The target is an ArsR family transcriptional regulator from Methanobacteriaceae.

Target sequence: MKSCEIGGKNPNCDQIKRLKKITSEMPGDDEIYKDSETIKALADPTRLKIVYLLRYGELCVCEIMEALEKPQATVSHHLNILKNAGFLKWRKEGVWTHYRLSNSKIHENINELLKNH

Starting binder: MKLVKKFFTEEELDEYAEFYQNMFDEYEARNGRPPSAEEAIEMAKEIAEDDPDDIPFYYKDLYFFEEYAEKLEK

Backbone model:
Amino acid sequence: MKSCEIGGKNPNCDQIKRLKKITSEMPGDDEIYKDSETIKALADPTRLKIVYLLRYGELCVCEIMEALEKPQATVSHHLNILKNAGFLKWRKEGVWTHYRLSNSKIHENINELLKNH
Amino acid sequence: MKLVKKFFTEEELDEYAEFYQNMFDEYEARNGRPPSAEEAIEMAKEIAEDDPDDIPFYYKDLYFFEEYAEKLEK
């Protein structure tokens, strides 16, 4: 706003007004930060593989360990990150923890984001 | 409370305690015994090698693995 009134040599004033409207319609800083942290949960090869494995349904930690050939603590660490970001839900059956995608569309949505066609 | 309190509230840490207890219980069910203190320390090292850039979660993992190992040494 003031840069348009003061500068005269800066970006087009109509464009600046449009940009201020866009920024006023953005989610607040806390929501943007939360969305950023959610996306970071997917920014790991192991966590992407876990999402792909769970496309076909619920798996226990031991099945994920076997598929990824990774130790329990490592797998559980990644599952905890994905769960806290809202990508996974879990349940116990006795002592065994089972994980599933929180939304059946998660795998499809990630693939759409990553398409090159 | 150590560096972990800079990243997590006490309420969040209480919620995570159940997660780590479940993991230790699953380890025991799978292996026939709970993790040793040395194995718990190795778990923290494995996570750091696999995911070195997630500092808040690493400090949370370290906090609970060290607490577990300390209990065994008593």
């Amino acid at each position: 706003m003031k840069s348009c009134e003061i500068g005269g040599k800066n970006p087009n004033c109509d464009q600046i007004k449009r940009l201020k409207k866009i920024t006023s319609e953005m989610p607040g800083d806390d929501e943007i930060y939360k969305d950023s942290e959610t996306i970071k949960a997917l920014a790991d090869p192991t966590r992407l593989k876990i999402v792909y494995l769970l496309r076909y349904g619920e798996l226990c930690v031991c099945e994920i360990m076997e598929a990824l050939e990774k130790p329990q603590a490592t797998v559980s660490h990644h599952l905890n990150i994905l769960k806290n970001a809202g990508f996974l839900k879990w349940r116990k059956e006795g002592v065994w923890t089972h994980y599933r995608l929180s939304n059946s569309k998660i795998h499809e949505n990630i693939n759409e984001l990553l398409k090159n066609h | 409370m150590k560096l972990v309190k800079k990243f997590f509230t006490e309420e969040e840490l209480d919620e995570y305690a159940e997660f780590y207890q479940n993991m230790f219980d699953e380890y025991e069910a799978r292996n026939g015994r709970p993790p040793s203190a040395e194995e718990a320390i190795e778990m923290a090292k494995e996570i750091a090698e696999d995911d070195p850039d997630d500092i808040p979660f690493y400090y949370k993992d370290l906090y609970f693995f060290e607490e577990y190992a300390e209990k065994l040494e008593k």

All structures and binding changes here are a computational model's predictions, not experimental observations.

The first mutant is Glu67Gln, in binder helix 4, where the glutamate has no lasting contact with the target. The calculation favors it, and it becomes the baseline. Gln67 makes no steady contact either, so the contacts don't explain the gain.

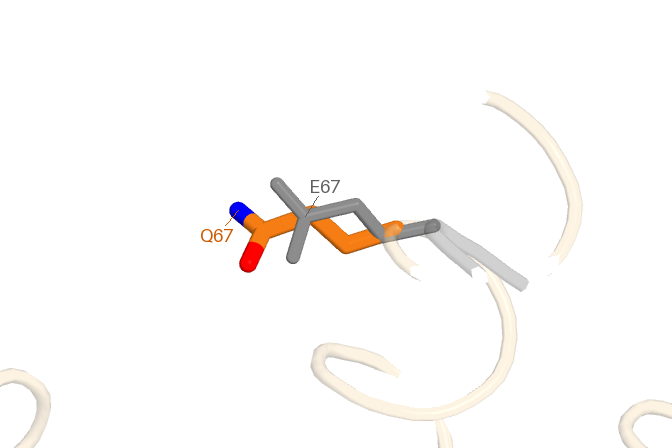
Glu67Gln, with no target residue near enough to draw; close-ups show old side chains in gray, new ones in orange and target residues in blue. Dashes in these pictures mark polar contacts in a single prediction; some don't hold up in repeat predictions, and the text doesn't count them.

The next mutant combines Tyr16Phe, Asp54Thr, Phe57Arg and Phe65Glu. Tyr16 rests on target Asn80 and hydrogen-bonds to Asn84, Asp54 touches target Ile81, Phe57 covers all three, and Phe65 grazes target Ala73. The set is strongly disfavored. Thr54 touches target His77, but the other new residues hold no contact. Losing the tyrosine hydroxyl and the ring at 57 may loosen this patch, though no single substitution can be blamed.

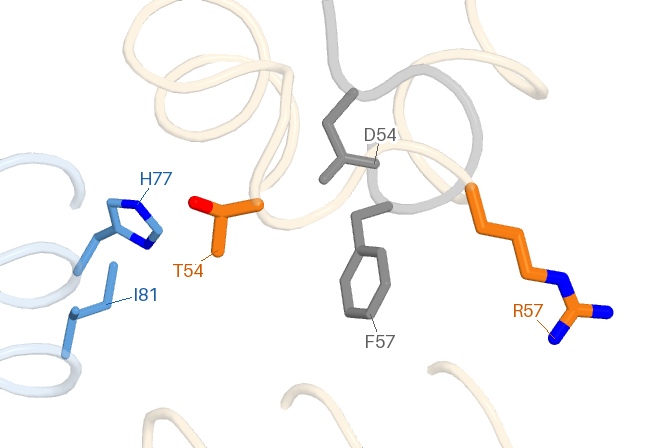
Phe57Arg and Asp54Thr near target His77 and Ile81, with the old binder laid onto the new pose.

Met23Phe changes a helix 2 residue that lies against target Ser76 and has a backbone hydrogen bond to Gln72. The calculation is indifferent, so the baseline stays. Phe23 keeps those contacts and adds packing against target Gln72 and Ala73, suggesting room for a ring but little benefit from it alone.

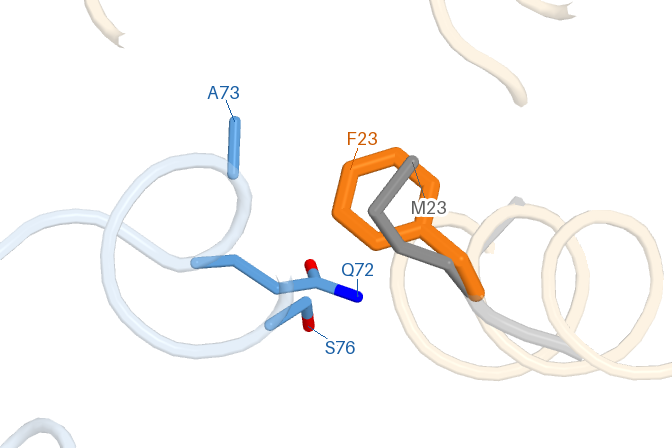
Met23Phe beside target Gln72, Ala73 and Ser76.

Arg30Phe, Asp50Ile and Asp51Glu come together. Arg30 lies on target Met65 and Trp96 and hydrogen-bonds to Gln72. In the binder's loop, Asp50 and Asp51 form salt bridges with target Lys70 and Arg47 and hydrogen bonds to His78 and His77, respectively. The calculation strongly disfavors this mutant. Phe30 retains only Trp96, Ile50 trades polar bonds for packing, and Glu51 keeps only Arg47. The lost polar pairings and reduced coverage at 30 could both contribute.

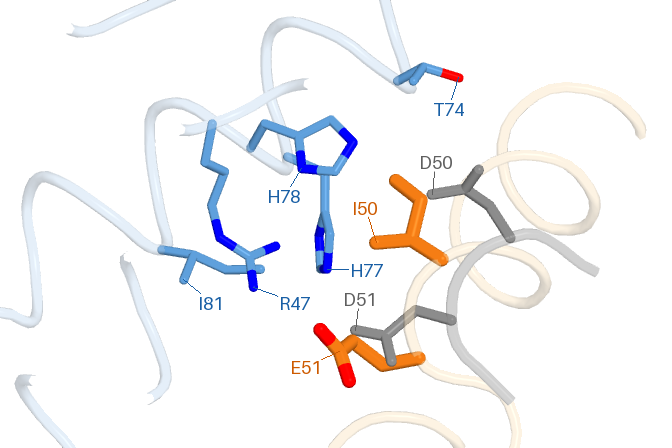
Asp51Glu and Asp50Ile near target Arg47, Thr74, His77 and His78, with the old binder laid onto the new pose.

Phe19Tyr adds a hydroxyl to a helix 2 ring that sits on target Ser76 and Asn80. It is disfavored. Tyr19 gains hydrogen bonds to the target backbone at Ser76 and His77, but binder Phe57 loses target Asn80 and Asn84, and binder Asp54 loses Ile81. The new bonds seem to come at the expense of nearby packing.

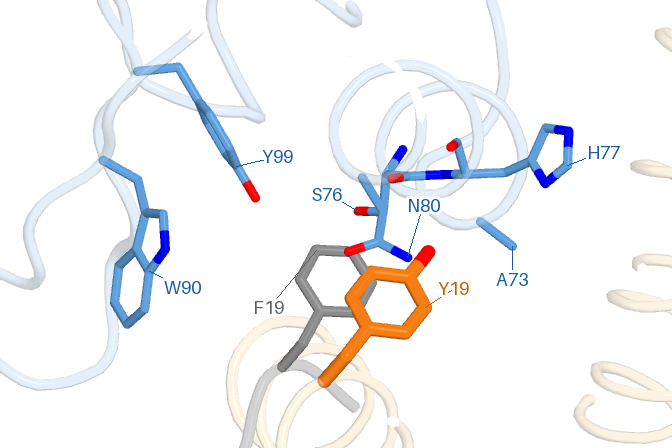
Phe19Tyr among target Ser76, His77 and Asn80.

Asp61Tyr replaces a helix 4 carboxylate that hydrogen-bonds to target His77. This is strongly disfavored by the calculation. Tyr61 finds no stable partner, and binder Tyr16 loses its bond to target Asn84. In this baseline, the bulky ring may disturb its neighbors while leaving the His77 bond unreplaced.

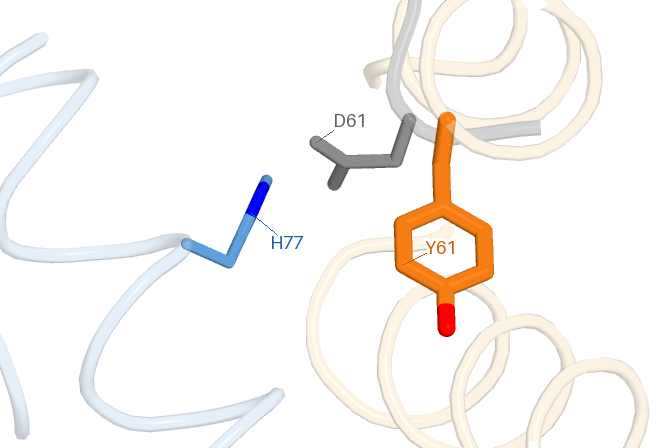
Asp61Tyr beside target His77.

Another mutant carries Ala29Met, Arg30Asp, Glu46Met and Phe57Met. Ala29 and Arg30 share target Trp96, Glu46 touches target Pro71, and Phe57 covers the patch around target Ile81. Strongly disfavored, it cannot be placed reliably on the target, so there are no new contacts to read. A short, charged aspartate plausibly suits the nonpolar Met65 and Trp96 surface poorly.

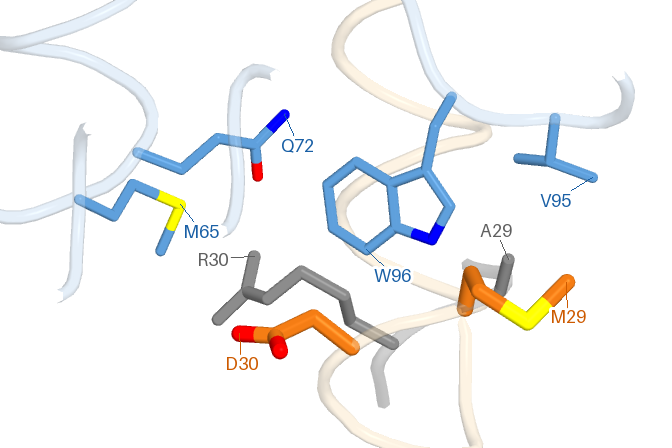
Arg30Asp and Ala29Met near target Met65, Gln72, Val95 and Trp96.

Phe57Tyr alone alters the helix 4 ring lying across target Asn80, Ile81 and Asn84. The calculation disfavors it. Tyr57 keeps only Ile81, perhaps because accommodating the hydroxyl shifts the ring off the asparagines.

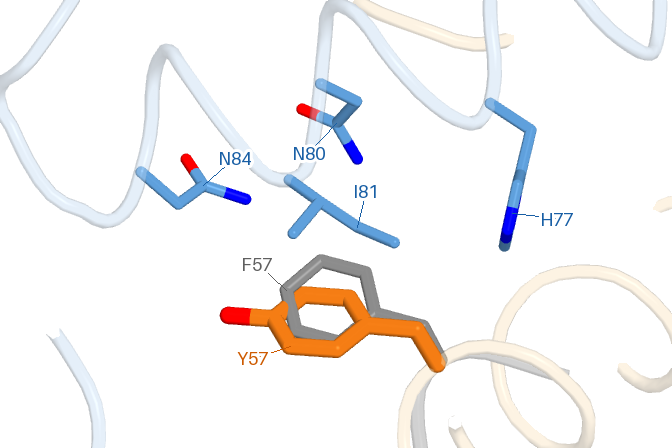
Phe57Tyr facing target His77, Asn80, Ile81 and Asn84.

Met23Lys, Glu26Lys and Asp54Gly follow. Met23 and Asp54 touch target Ser76 and Ile81, respectively, while Glu26 leans on target Trp96 and hydrogen-bonds to both the backbone and side chain of Thr97. The combination is strongly disfavored, and no dependable bound arrangement emerges. Lysine cannot accept hydrogen bonds as glutamate does, and glycine may also weaken helix 4.

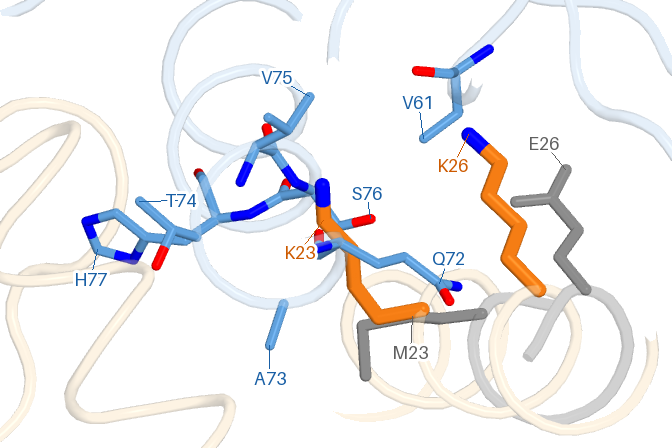
Glu26Lys and Met23Lys near target Val61, Gln72 and Ser76, with the mutant laid onto the earlier design's pose.

Met23Phe returns with Asp54Ser and Asp61Phe, at positions that contact target Ser76, Ile81 and His77, respectively. The calculation strongly disfavors the trio and leaves its placement uncertain. Since Met23Phe alone is neutral, suspicion falls on replacing the two aspartates.

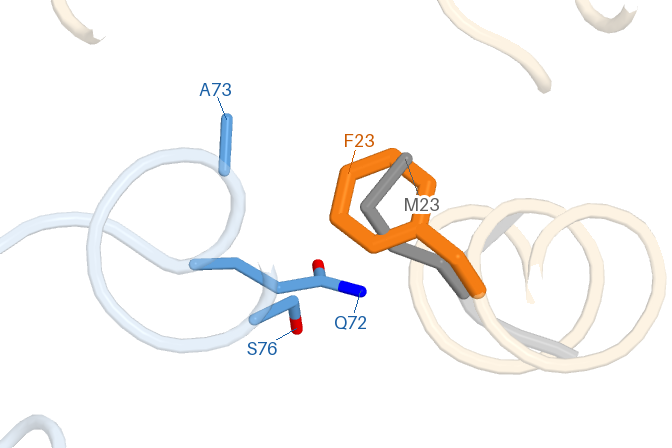
Met23Phe with target Gln72, Ala73 and Ser76.

Tyr16His, Phe19Trp and Arg30His span helix 2, where the old residues contact target Asn80 and Asn84, Ser76 and Asn80, and Met65, Gln72 and Trp96, in that order. This mutant is disfavored. Trp19 reaches further, touching target Lys83 and hydrogen-bonding to Tyr99, but His16 only brushes Asn84 and His30 loses Gln72. Those losses may outweigh anything the larger ring adds.

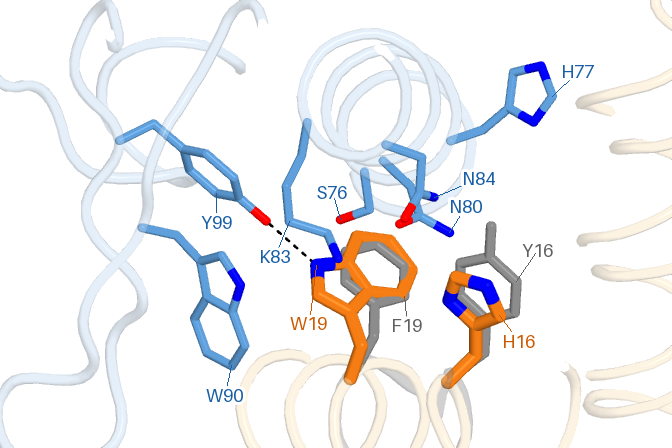
Phe19Trp and Tyr16His near target Ser76, Asn80, Lys83, Asn84 and Tyr99.

Next are Asn22Gln, Met23Val, Ala29Val and Phe57Trp. Asn22 hydrogen-bonds to target Lys92, and the others touch target Ser76, Trp96 and the Ile81 patch, respectively. The result is strongly disfavored, with no trustworthy complex to inspect. Beta-branched valines may strain helix 2, and tryptophan may be too large at 57.

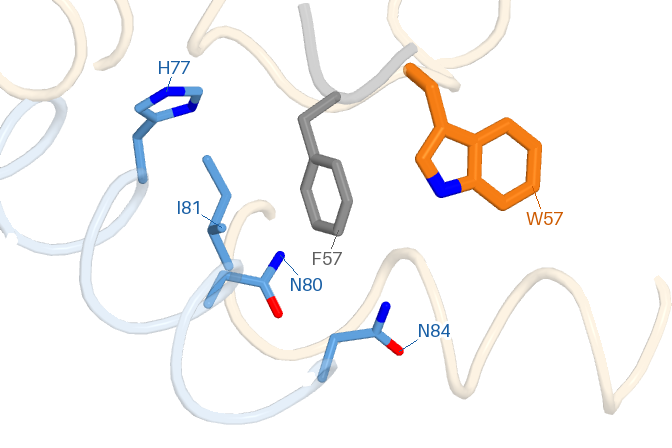
Phe57Trp near target His77, Asn80, Ile81 and Asn84, with the mutant laid onto the earlier design's pose.

Glu26Arg on its own reverses the charge of the residue bonded to target Thr97. The calculation strongly disfavors it and finds no convincing way to seat the binder. The carboxylate probably serves as an anchor, accepting hydrogen bonds that arginine cannot, which also fits the mutant containing Glu26Lys.

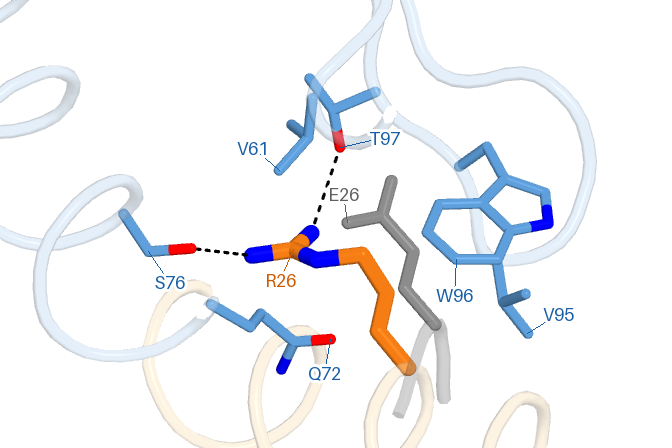
Glu26Arg near target Val61, Trp96 and Thr97.

Arg30Lys keeps the positive charge at the position touching target Met65, Gln72 and Trp96. It comes out disfavored. Lys30 still lies on Met65 and Trp96 but loses Gln72, which suggests that engaging Gln72 matters more than carrying a charge.

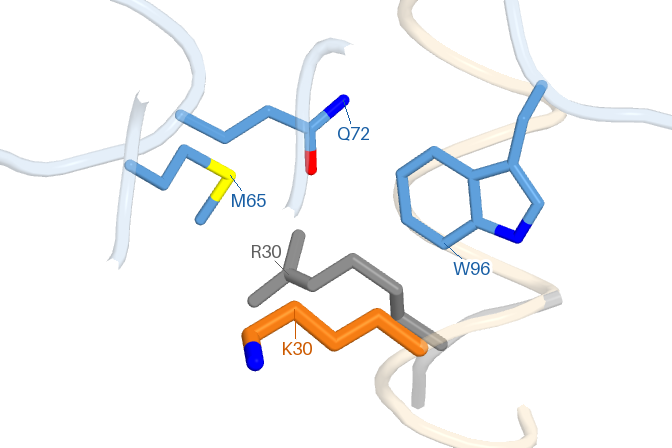
Arg30Lys beside target Met65, Gln72 and Trp96.

Met23Phe is now joined by Arg30Leu and Lys60Leu. Met23 and Arg30 both hydrogen-bond to target Gln72, the former through backbone, while Lys60 just skims target Asn80. The calculation strongly favors this mutant, and all three substitutions enter the baseline. Leu30 packs against target Met65, Gln72 and Trp96, Phe23 covers Gln72, Ala73 and Ser76, and Leu60 remains marginal. Elsewhere, binder Glu18 meets target Trp90, binder Tyr20 bonds to Asn80, and binder Asp25 forms a salt bridge with Lys92. Nonpolar packing around Gln72 may more than replace the arginine's hydrogen bond, although neither leucine is tested alone.

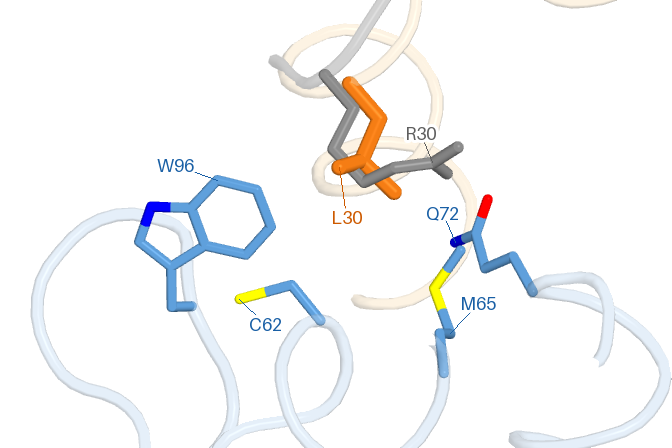
Arg30Leu among target Cys62, Met65, Gln72 and Trp96.

Onto that baseline go Tyr16Gln, Phe57Tyr, Asp61Phe and Glu73Ala. Tyr16 and Phe57 share target Asn80 and Asn84, Asp61 bonds to target His77, and binder Glu73 has no steady partner. The set is favored and carried forward. Gln16 hydrogen-bonds to both asparagines, Tyr57 rests on target His77 and Ile81, and binder Phe61 and Ala73 make no lasting contact. Binder Asp54 now bonds to His77, while binder Asp50 loses target Lys70 and Thr74. Phe57Tyr alone and the earlier mutants with a ring at 61 are disfavored, so context seems to matter: Gln16 may cover the asparagines that Tyr57 leaves, and Asp54 may stand in for Asp61.

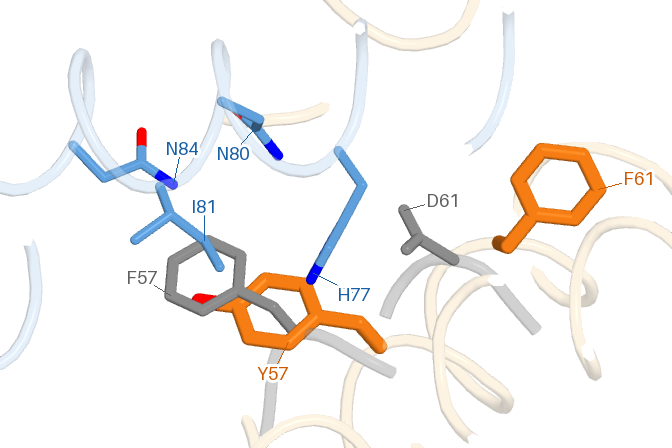
Phe57Tyr and Asp61Phe near target His77, Asn80, Ile81 and Asn84.

That mutant is the best overall, and the calculation strongly favors it over the start. It carries Tyr16Gln, Met23Phe, Arg30Leu, Phe57Tyr, Lys60Leu, Asp61Phe, Glu67Gln and Glu73Ala, and its interface is predicted with confidence.

Final binder: MKLVKKFFTEEELDEQAEFYQNFFDEYEALNGRPPSAEEAIEMAKEIAEDDPDDIPYYYLFLYFFEQYAEKLAK

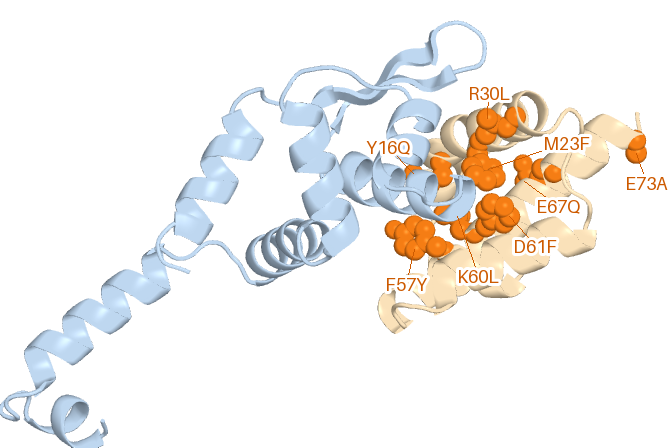
The final complex, with the target pale blue, the binder pale orange and side chains that differ from the start as orange spheres.

Against this target, the predictions favor an interface carried mainly by binder helix 2. They prefer glutamate at 26 for target Thr97, and phenylalanine over tyrosine at 19 for target Ser76 and Asn80. The best design sets nonpolar Phe23, Ala29 and Leu30 against the target surface around Met65, Gln72 and Trp96. Polar side chains complete that face, with Gln16 bonding to target Asn80 and Asn84, and Asn22 and Asp25 pairing with target Lys92. In helix 3, Met43 and Ile47 supply nonpolar cover for target Ala73, though neither is varied. In helix 4, the favored designs keep a six-membered aromatic ring at 57 on target Ile81 and an aspartate, at 61 or 54, bonded to target His77.

The predictions argue against a positive charge at 26, a side chain at 30 that gives up target Gln72, and removing both of those aspartates. Tyrosine at 57 and a ring at 61 are favored only in a combination where other binder residues engage the target asparagines and histidine.